# A nanobody against a MafI family immunity protein

The starting design is a 124-residue nanobody (VHH), modelled with all three complementarity-determining regions (CDRs) lying against helices and an adjoining loop of a MafI family immunity protein. All structures and binding effects described here come from computation rather than experiment.

Target sequence: MTHDLNMLLEQYNLANYDCDGDFEDYYWSVAEWIGQTVFSHGTIRKHDILELLCDLLEISEDQINVDDVDDFLTEVYEVIE

Starting nanobody: QVQLQESGGGLEQAGDSLRLSCAASGLTSSRGVMGWFRQAPGKEREFVAYILWSGGLTYYTNSVKGRFTISRDNAKNTVYLQMNSLKPEDTAVYYCARRRKGGPSPTDPSSYYWGQGTQVTVSS

Predicted starting complex, target first:
């Protein structure tokens, strides 16, 4: 689960990390915490993703591709099912 | 330099309540994760509860759901753990934790800065 979630995060690059395709585990902690959220709450919502990105990466919401989050979540649900 | 100071530990009877506090200093951001872990004698340190600092999303280990409540006061840089319906199994040293920037895992102790711990003892 964590590997698949990390690959989705890197694919979408929601936080616009400037890496020329080398993410160096930048999103790994976000993937771990998405898994923890689903385990603890049974689901995960758009605002949970935004909170996790902001608090784990210590960035503001205006640095996030918010318009892409709904499509990202659709693929997250496919991974956790 | 992040520093965490726990308080509120003590001796309680089963069924009683106790409130832990953790004051944080040296924080450079209004973002991050804080929480509580505990360690019983002869056991590994285990996750109890987390709270996300900006929006307040919370997480609990299964054994404390419905009994413990984590909360925060961002103005005081303080996190609280309200422990209700205490059981002898809750006996442990409770550690306040603040996630390190770049800390990879919710459950890995190396992901966190730690307080010194406060003892909670629950007798039957």
């Amino acid at each position: 689960m964590t590997h698949d979630l990390n690959m989705l995060l890197e694919q979408y690059n929601l936080a616009n990390y400037d890496c020329d395709g080398d993410f160096e585990d930048y999103y790994w902690s976000v993937a771990e915490w998405i898994g923890q959220t689903v385990f603890s709450h049974g689901t995960i919502r758009k605002h949970d993703i935004l909170e996790l990105l902001c608090d784990l990466l210590e960035i503001s919401e205006d640095q996030i591709n918010v318009d892409d989050v709904d499509d990202f979540l659709t693929e997250v649900y496919e991974v956790i099912e | 330099q992040v520093q965490l100071q726990e308080s509120g530990g003590g001796l309680e009877q089963a069924g009683d309540s106790l409130r832990l506090s953790c004051a944080a200093s040296g924080l450079t951001s209004s973002r991050g994760v804080m929480g509580w872990f505990r360690q019983a004698p002869g056991k590994e340190r285990e996750f109890v509860a987390y709270i996300l600092w900006s929006g307040g999303l919370t997480y609990y280990t299964n054994s404390v759901k419905g009994r413990f409540t984590i909360s925060r006061d961002n103005a005081k840089n303080t996190v609280y753990l309200q422990m209700n319906s205490l059981k002898p199994e809750d006996t442990a040293v409770y550690y306040c934790a603040r996630r390190r920037k770049g800390g990879p895992s919710p459950t890995d102790p190396s992901s966190y800065y730690w307080g010194q711990g406060t003892q909670v003892t629950v007798s039957s």

Numbering is sequential along each chain, not by an antibody scheme, and residues belong to the nanobody unless marked as the target's.

CDR2 runs along an acidic helix bearing target Asp48, Glu51 and Asp55, making many of its hydrogen bonds through the backbone. Val33, Tyr50, Tyr59 and Pro106 gather around target Trp33. Arg99 reaches target Ser29 and Leu56, while Arg31 and Lys101 meet the target loop at Glu58.

Each trial mutates the baseline, the best design so far, and is judged against it.

## The CDR1 and CDR3 flanks

Trial 1 combines Arg31→Lys with Pro106→Gly and is predicted to improve binding. Arg31 lies along target Glu58, Ile59 and Ser60 and hydrogen-bonds to that loop's backbone, whereas lysine rests against target Cys54 and Glu58. Glycine gives up most of the proline's contact with target Glu32, Trp33 and Gln36.

Arg99 loses its bond to target Leu56, but new backbone hydrogen bonds join Gly32 and Gly55 to target Asp55, and Ser105 to target Glu32. A more flexible CDR3 may let the loops settle, although neither mutation is tested alone. Both enter the baseline.

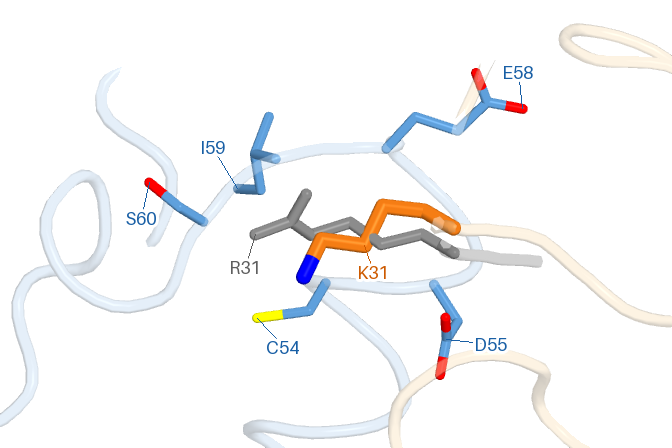
Arg31→Lys beside target Cys54, Glu58, Ile59 and Ser60, with the old side chain gray, the new one orange and target residues blue. Only one of the repeated predictions is pictured each time, with dashes for its possible hydrogen bonds; the text counts only contacts that most of the models share.

## CDR2 and the helical face

In trial 2, Gly55→Ser and Gly56→Ser are predicted to impair binding severely. The baseline's Gly55 backbone bonds to target Asp55, and Gly56 grazes target Glu51. The variant has no reliable pose, so its contacts are unknown. Glycine permits backbone angles that serine disfavors, and this turn may need them.

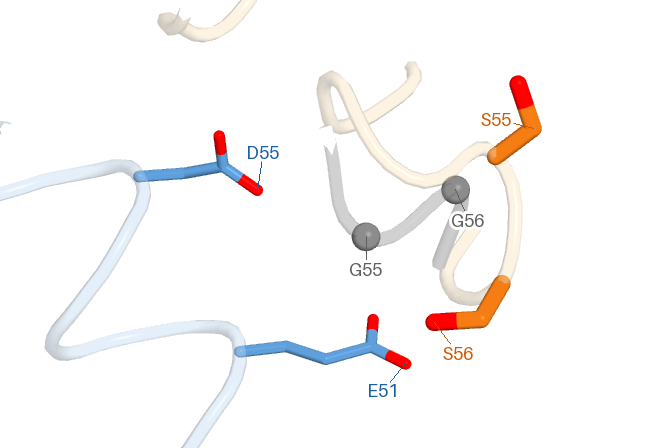
Gly55→Ser and Gly56→Ser near target Glu51 and Asp55, with the variant laid onto the earlier pose.

Trial 3 makes Leu52→Ile and Tyr59→Asn, and predicted binding falls sharply. Leu52 normally nestles against target Glu51, Leu52 and Asp55, while Tyr59 covers target Trp33 and Gln36 and hydrogen-bonds to target Thr37. The variant cannot be placed confidently. Asparagine is probably too short to replace the ring, and isoleucine's different branching may add to the cost.

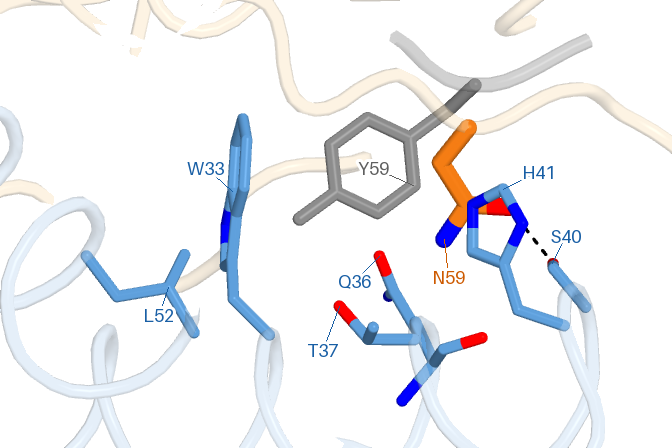
Tyr59→Asn near target Trp33, Gln36 and Thr37.

Val33→Phe with Arg99→Leu, in trial 4, is expected to impair binding greatly. Val33 touches target Trp33, and Arg99 hydrogen-bonds to target Ser29 while leaning on target Leu56. No dependable pose emerges for the variant. Phenylalanine may crowd the tryptophan, and a leucine side chain cannot supply arginine's hydrogen bond.

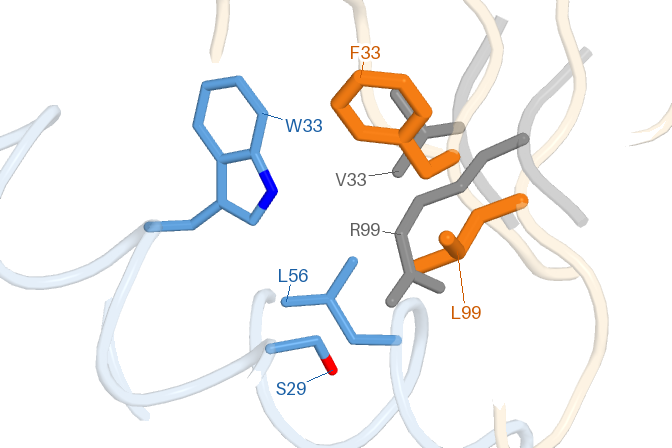
Val33→Phe and Arg99→Leu with target Ser29, Trp33 and Leu56.

Trial 5 pairs Leu52→Arg with Ser54→Gly, heavily impairing predicted binding. Ser54 engages target Asp55 through both backbone and hydroxyl, and glycine removes the hydroxyl. Arginine brings a charge to where leucine meets the nonpolar target Leu52. Either change could be responsible, but the new pose is too uncertain to tell.

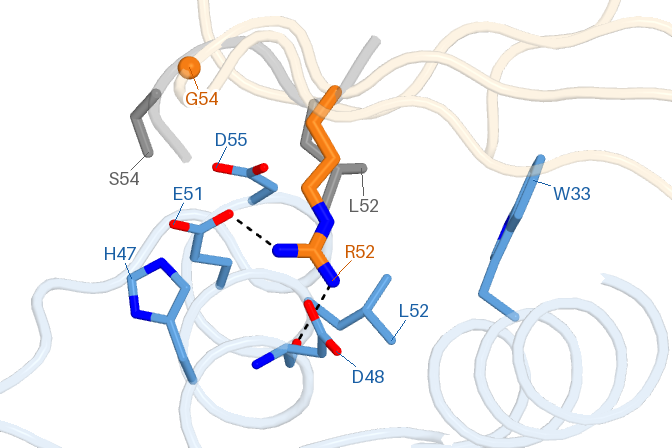
Leu52→Arg and Ser54→Gly near target Glu51, Leu52 and Asp55.

## Around target Asp55 and Glu58

Trial 6, still built on the trial 1 design, introduces Lys31→Arg and Lys101→Pro and is predicted to impair binding markedly. Both positions keep their neighbors, and salt bridges form from Arg31 to target Asp55 and from Arg98 to target Glu58. However, the backbone bonds from Gly55 and Ser105 disappear, as does Arg99's contact with target Leu56. The added charge pairs apparently do not repay these losses.

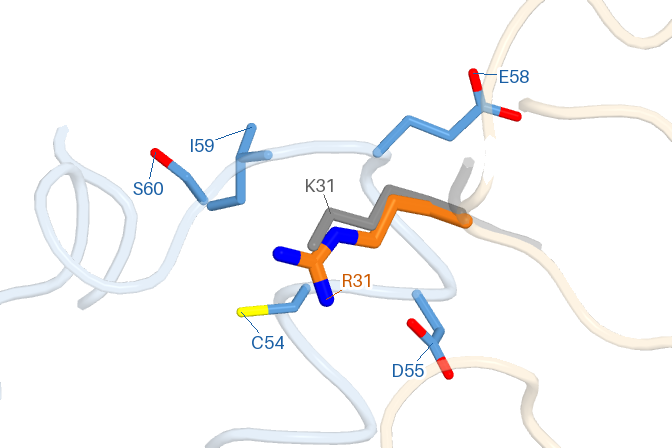
Lys31→Arg beside target Cys54, Asp55 and Glu58.

In trial 7, Trp53→Leu and Gly103→Ala are predicted to improve binding. Trp53 only brushes target Asp55, whereas the Leu53 backbone hydrogen-bonds to it. Position 103 stays at the fringe of target Ser29. Lys31 gains contact with target Ile59, and Leu52 with target Trp33. Gly55 switches its bond from target Asp55 to target Glu51, and Gly32 loses its link to the backbone of target Asp55.

Shedding a bulky, little-used ring may let CDR2 sit better, though the alanine could also contribute. Both mutations are carried forward.

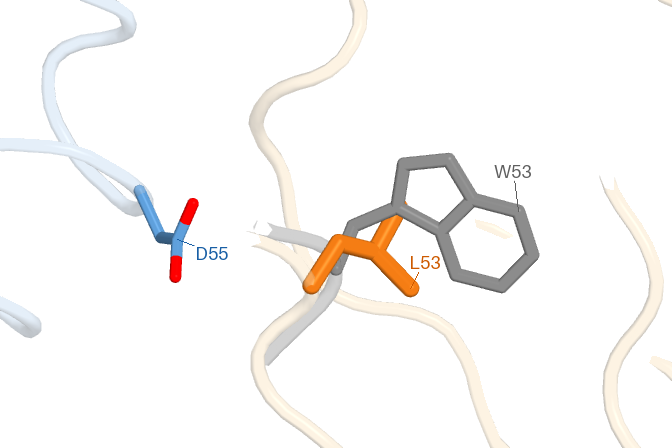
Trp53→Leu beside target Asp55.

## CDR2 and its neighboring loops

Trial 8 makes Leu57→Lys and Tyr59→Thr, with a large predicted loss of binding. Lysine forms a salt bridge to target Asp48, but gives up leucine's fit against target His41 and Asp48 and its backbone bond to target Glu51. Threonine scarcely reaches target Gln36, leaving the tyrosine's other contacts unmade. Lost surface coverage plausibly outweighs the new charge pair.

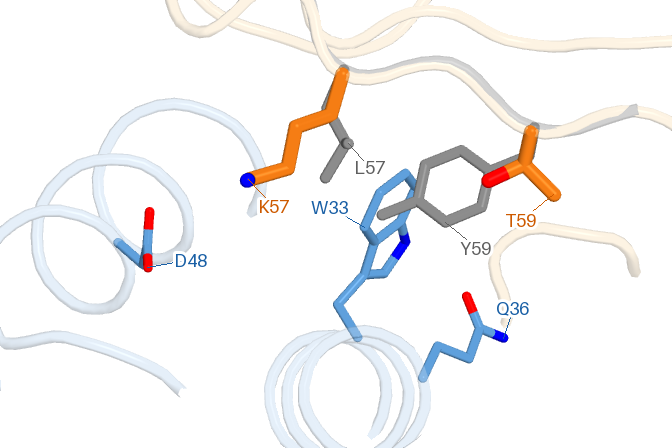
Leu57→Lys and Tyr59→Thr with target Trp33, Gln36 and Asp48, the old binder laid onto the new pose.

Tyr59→Arg and Ala103→Pro, in trial 9, strongly impair computed binding. Ala103 has little contact to lose, although proline could distort CDR3. Arginine has length but lacks the aromatic ring that Tyr59 lays against target Trp33. With no trustworthy pose, both explanations remain tentative.

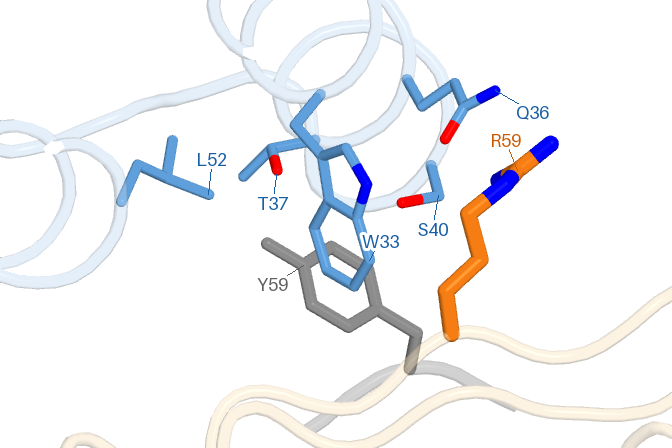
Tyr59→Arg near target Trp33, Gln36 and Thr37.

Trial 10 introduces Gly32→Leu and Gly102→Ser, and predicted binding is far weaker. The baseline's Gly32 still bonds through its backbone to target Asp55, and Gly102 lightly touches target Leu56. The variant finds no convincing placement, perhaps because added side chains crowd the approach or reshape the loops.

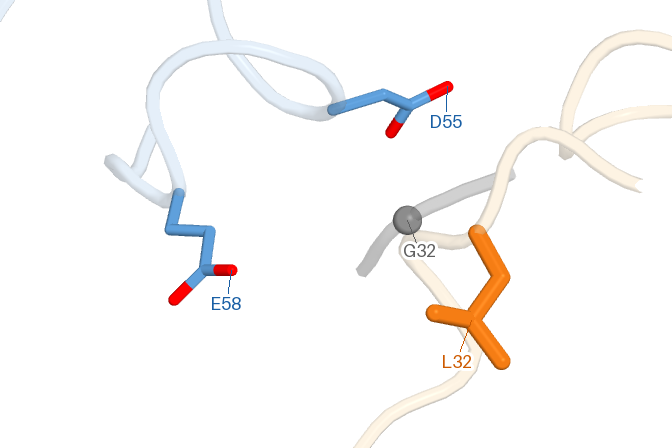
Gly32→Leu near target Asp55 and Glu58.

In trial 11, Gly55→Arg with Leu57→Asn is predicted to impair binding. Both positions retain their backbone bonds to target Glu51, and arginine lies against that residue and adds a salt bridge to target Glu61. Asparagine loses leucine's contact with target His41 and Asp48. This may be the cost, even though Tyr59 now reaches the histidine.

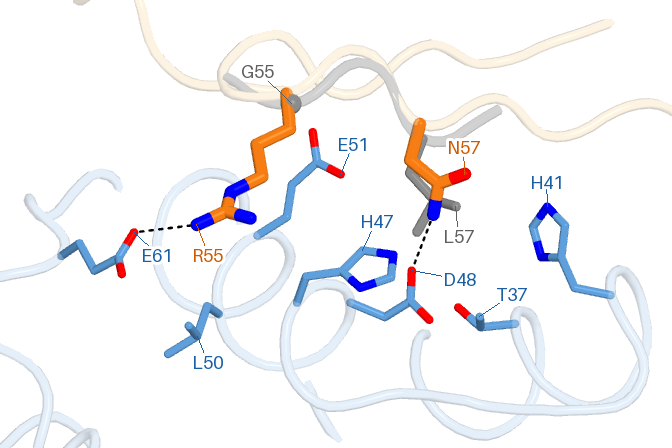
Gly55→Arg and Leu57→Asn with target His41, Asp48, Glu51 and Glu61.

Trial 12, Leu52→Phe with Leu53→Trp, also impairs modelled binding. Phenylalanine keeps leucine's partners and adds target Leu56, while position 53 keeps its backbone bond. However, Val33 parts from target Trp33 and Leu57 from target Asp48, suggesting that the larger rings displace their neighbors.

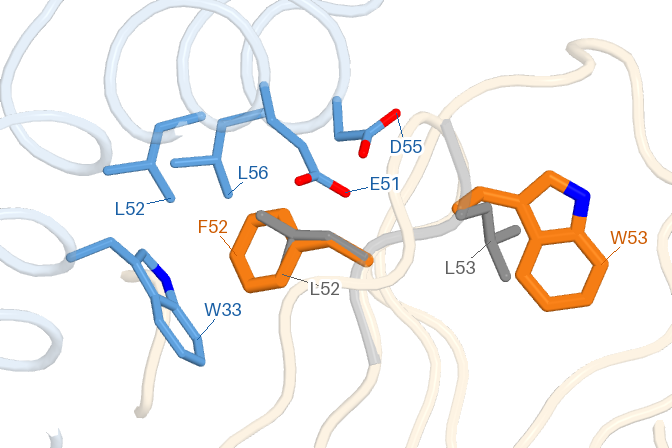
Leu52→Phe and Leu53→Trp with target Trp33, Asp55 and Leu56.

With Lys31→Asn and Leu57→Tyr in trial 13, predicted binding drops steeply. Lys31 by now spans target Cys54, Glu58, Ile59 and Ser60. The shorter asparagine instead touches target Asp55 and bonds to the backbone of target Ile59. Tyrosine adds contact with target Thr37 but loses the backbone bond to target Glu51, so both positions may be making poor trades.

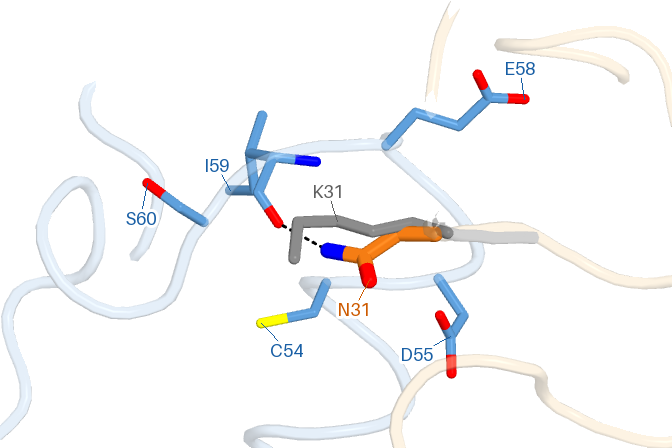
Lys31→Asn beside target Cys54, Asp55, Glu58 and Ile59.

Trial 14 combines Tyr50→Asn and Leu52→Ile and is predicted to impair binding severely. Asn50 still touches target Trp33, and Ile52 keeps all of leucine's partners, so the contacts do not explain the result. Leu52→Ile also occurs in trial 3, but is never isolated.

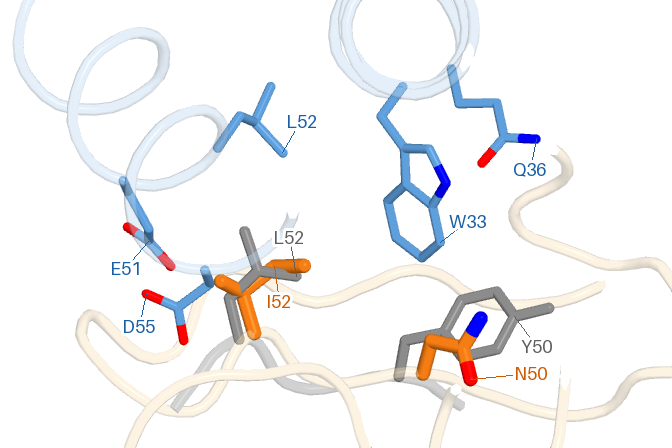
Tyr50→Asn and Leu52→Ile with target Trp33, Glu51, Leu52 and Asp55.

Gly55→Phe and Leu57→Asn, in trial 15, greatly impair expected binding. Phenylalanine rests against target Leu50 and Glu51 but loses glycine's backbone bond. Asparagine hydrogen-bonds to target Asp48 and Glu51 while leaving target His41. Because trial 11 shares Leu57→Asn, arginine appears better tolerated than phenylalanine at position 55 in this setting, perhaps because it keeps the backbone bond and suits the acidic surroundings.

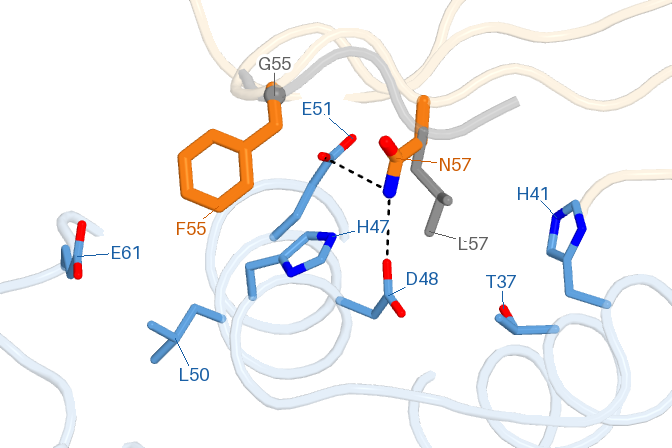
Gly55→Phe and Leu57→Asn with target His41, Asp48, Leu50 and Glu51.

## CDR3 and its neighboring loops

Trial 16 makes Lys31→Phe and Lys101→Asn, and binding is predicted to suffer badly. Phenylalanine meets the same target residues as Lys31, while Asn101 only skims target Glu58, where Lys101 makes firm contact. Both mutations remove positive charge beside this glutamate, which may matter even without a salt bridge.

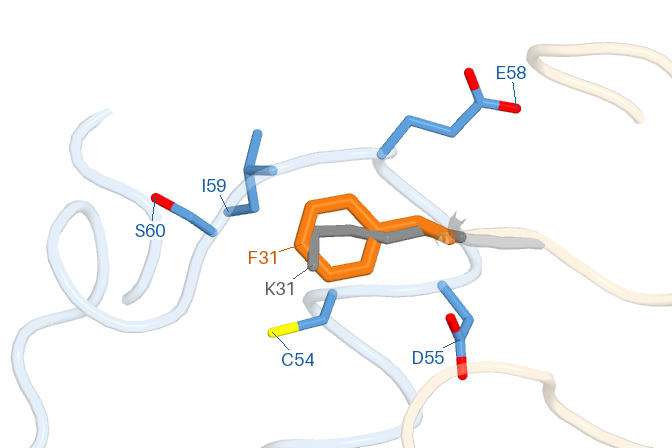
Lys31→Phe beside target Cys54, Glu58, Ile59 and Ser60.

In trial 17, Leu57→Lys and Arg99→Val are predicted to impair binding strongly. Lysine keeps leucine's side-chain contacts and pairs with target Asp48, but again loses the backbone bond to target Glu51. Valine makes no lasting contact, probably being too short to reach arginine's partners, target Ser29 and Leu56.

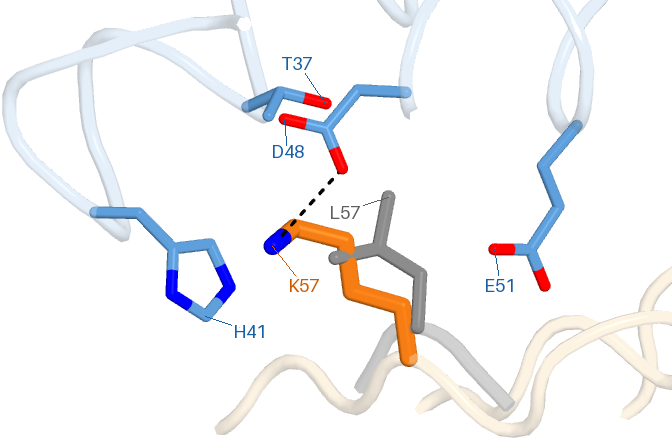
Leu57→Lys near target His41, Asp48 and Glu51.

Trial 18 pairs Gly102→Lys with Ser105→Tyr and leaves predicted binding essentially unchanged. Lysine reaches target Tyr26. Tyrosine preserves serine's backbone bond to target Glu32 and contact with target Trp33, and adds a hydrogen bond to target Gln36. Meanwhile Leu52 loses target Trp33 and Gly55 loses its bond to target Glu51. Gains and losses may cancel, and the baseline stands.

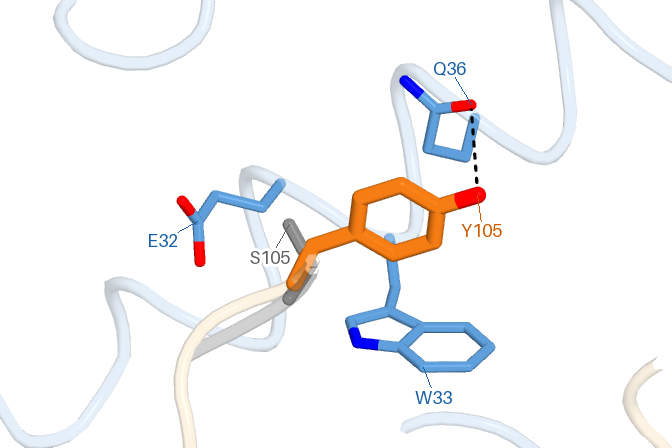
Ser105→Tyr with target Glu32, Trp33 and Gln36.

## The whole interface

The best design is that of trial 7, carrying Arg31→Lys, Trp53→Leu, Gly103→Ala and Pro106→Gly. It is predicted to bind far better than the starting nanobody.

Final sequence: QVQLQESGGGLEQAGDSLRLSCAASGLTSSKGVMGWFRQAPGKEREFVAYILLSGGLTYYTNSVKGRFTISRDNAKNTVYLQMNSLKPEDTAVYYCARRRKGAPSGTDPSSYYWGQGTQVTVSS

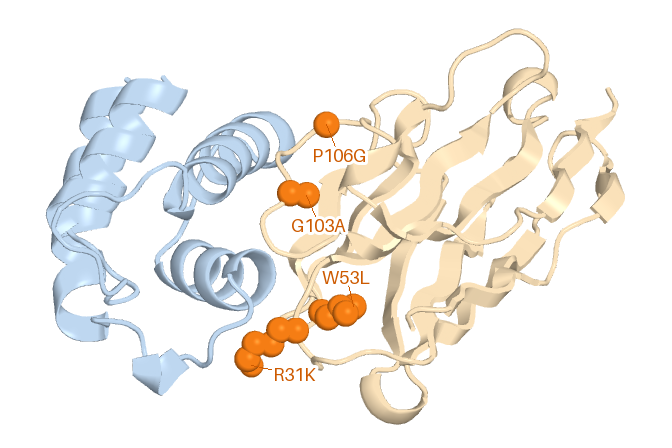
The final complex, with the target pale blue, the nanobody pale orange and side chains that differ from the start as orange spheres.

Because mutations come in pairs, preferences at single positions are inferences. Along target Glu51 and Asp55, the predictions favor a close backbone approach, with glycine at 32, 55 and 56, a serine hydroxyl at 54, and medium-sized nonpolar leucines at 52, 53 and 57. Around target Trp33, they favor a small Val33 and aromatic Tyr50 and Tyr59. Long basic side chains suit the flank, with Lys31 and Lys101 beside target Glu58 and Arg99 reaching target Ser29 and Leu56. Small residues suit 103 and 106, while 102 and 105 can accept lysine and tyrosine without clear gain.

The predictions disfavor replacing Tyr59, shortening the basic side chains or crowding CDR2. Despite the target's acidity, they also disfavor new salt bridges that come at the expense of backbone hydrogen bonds or close packing.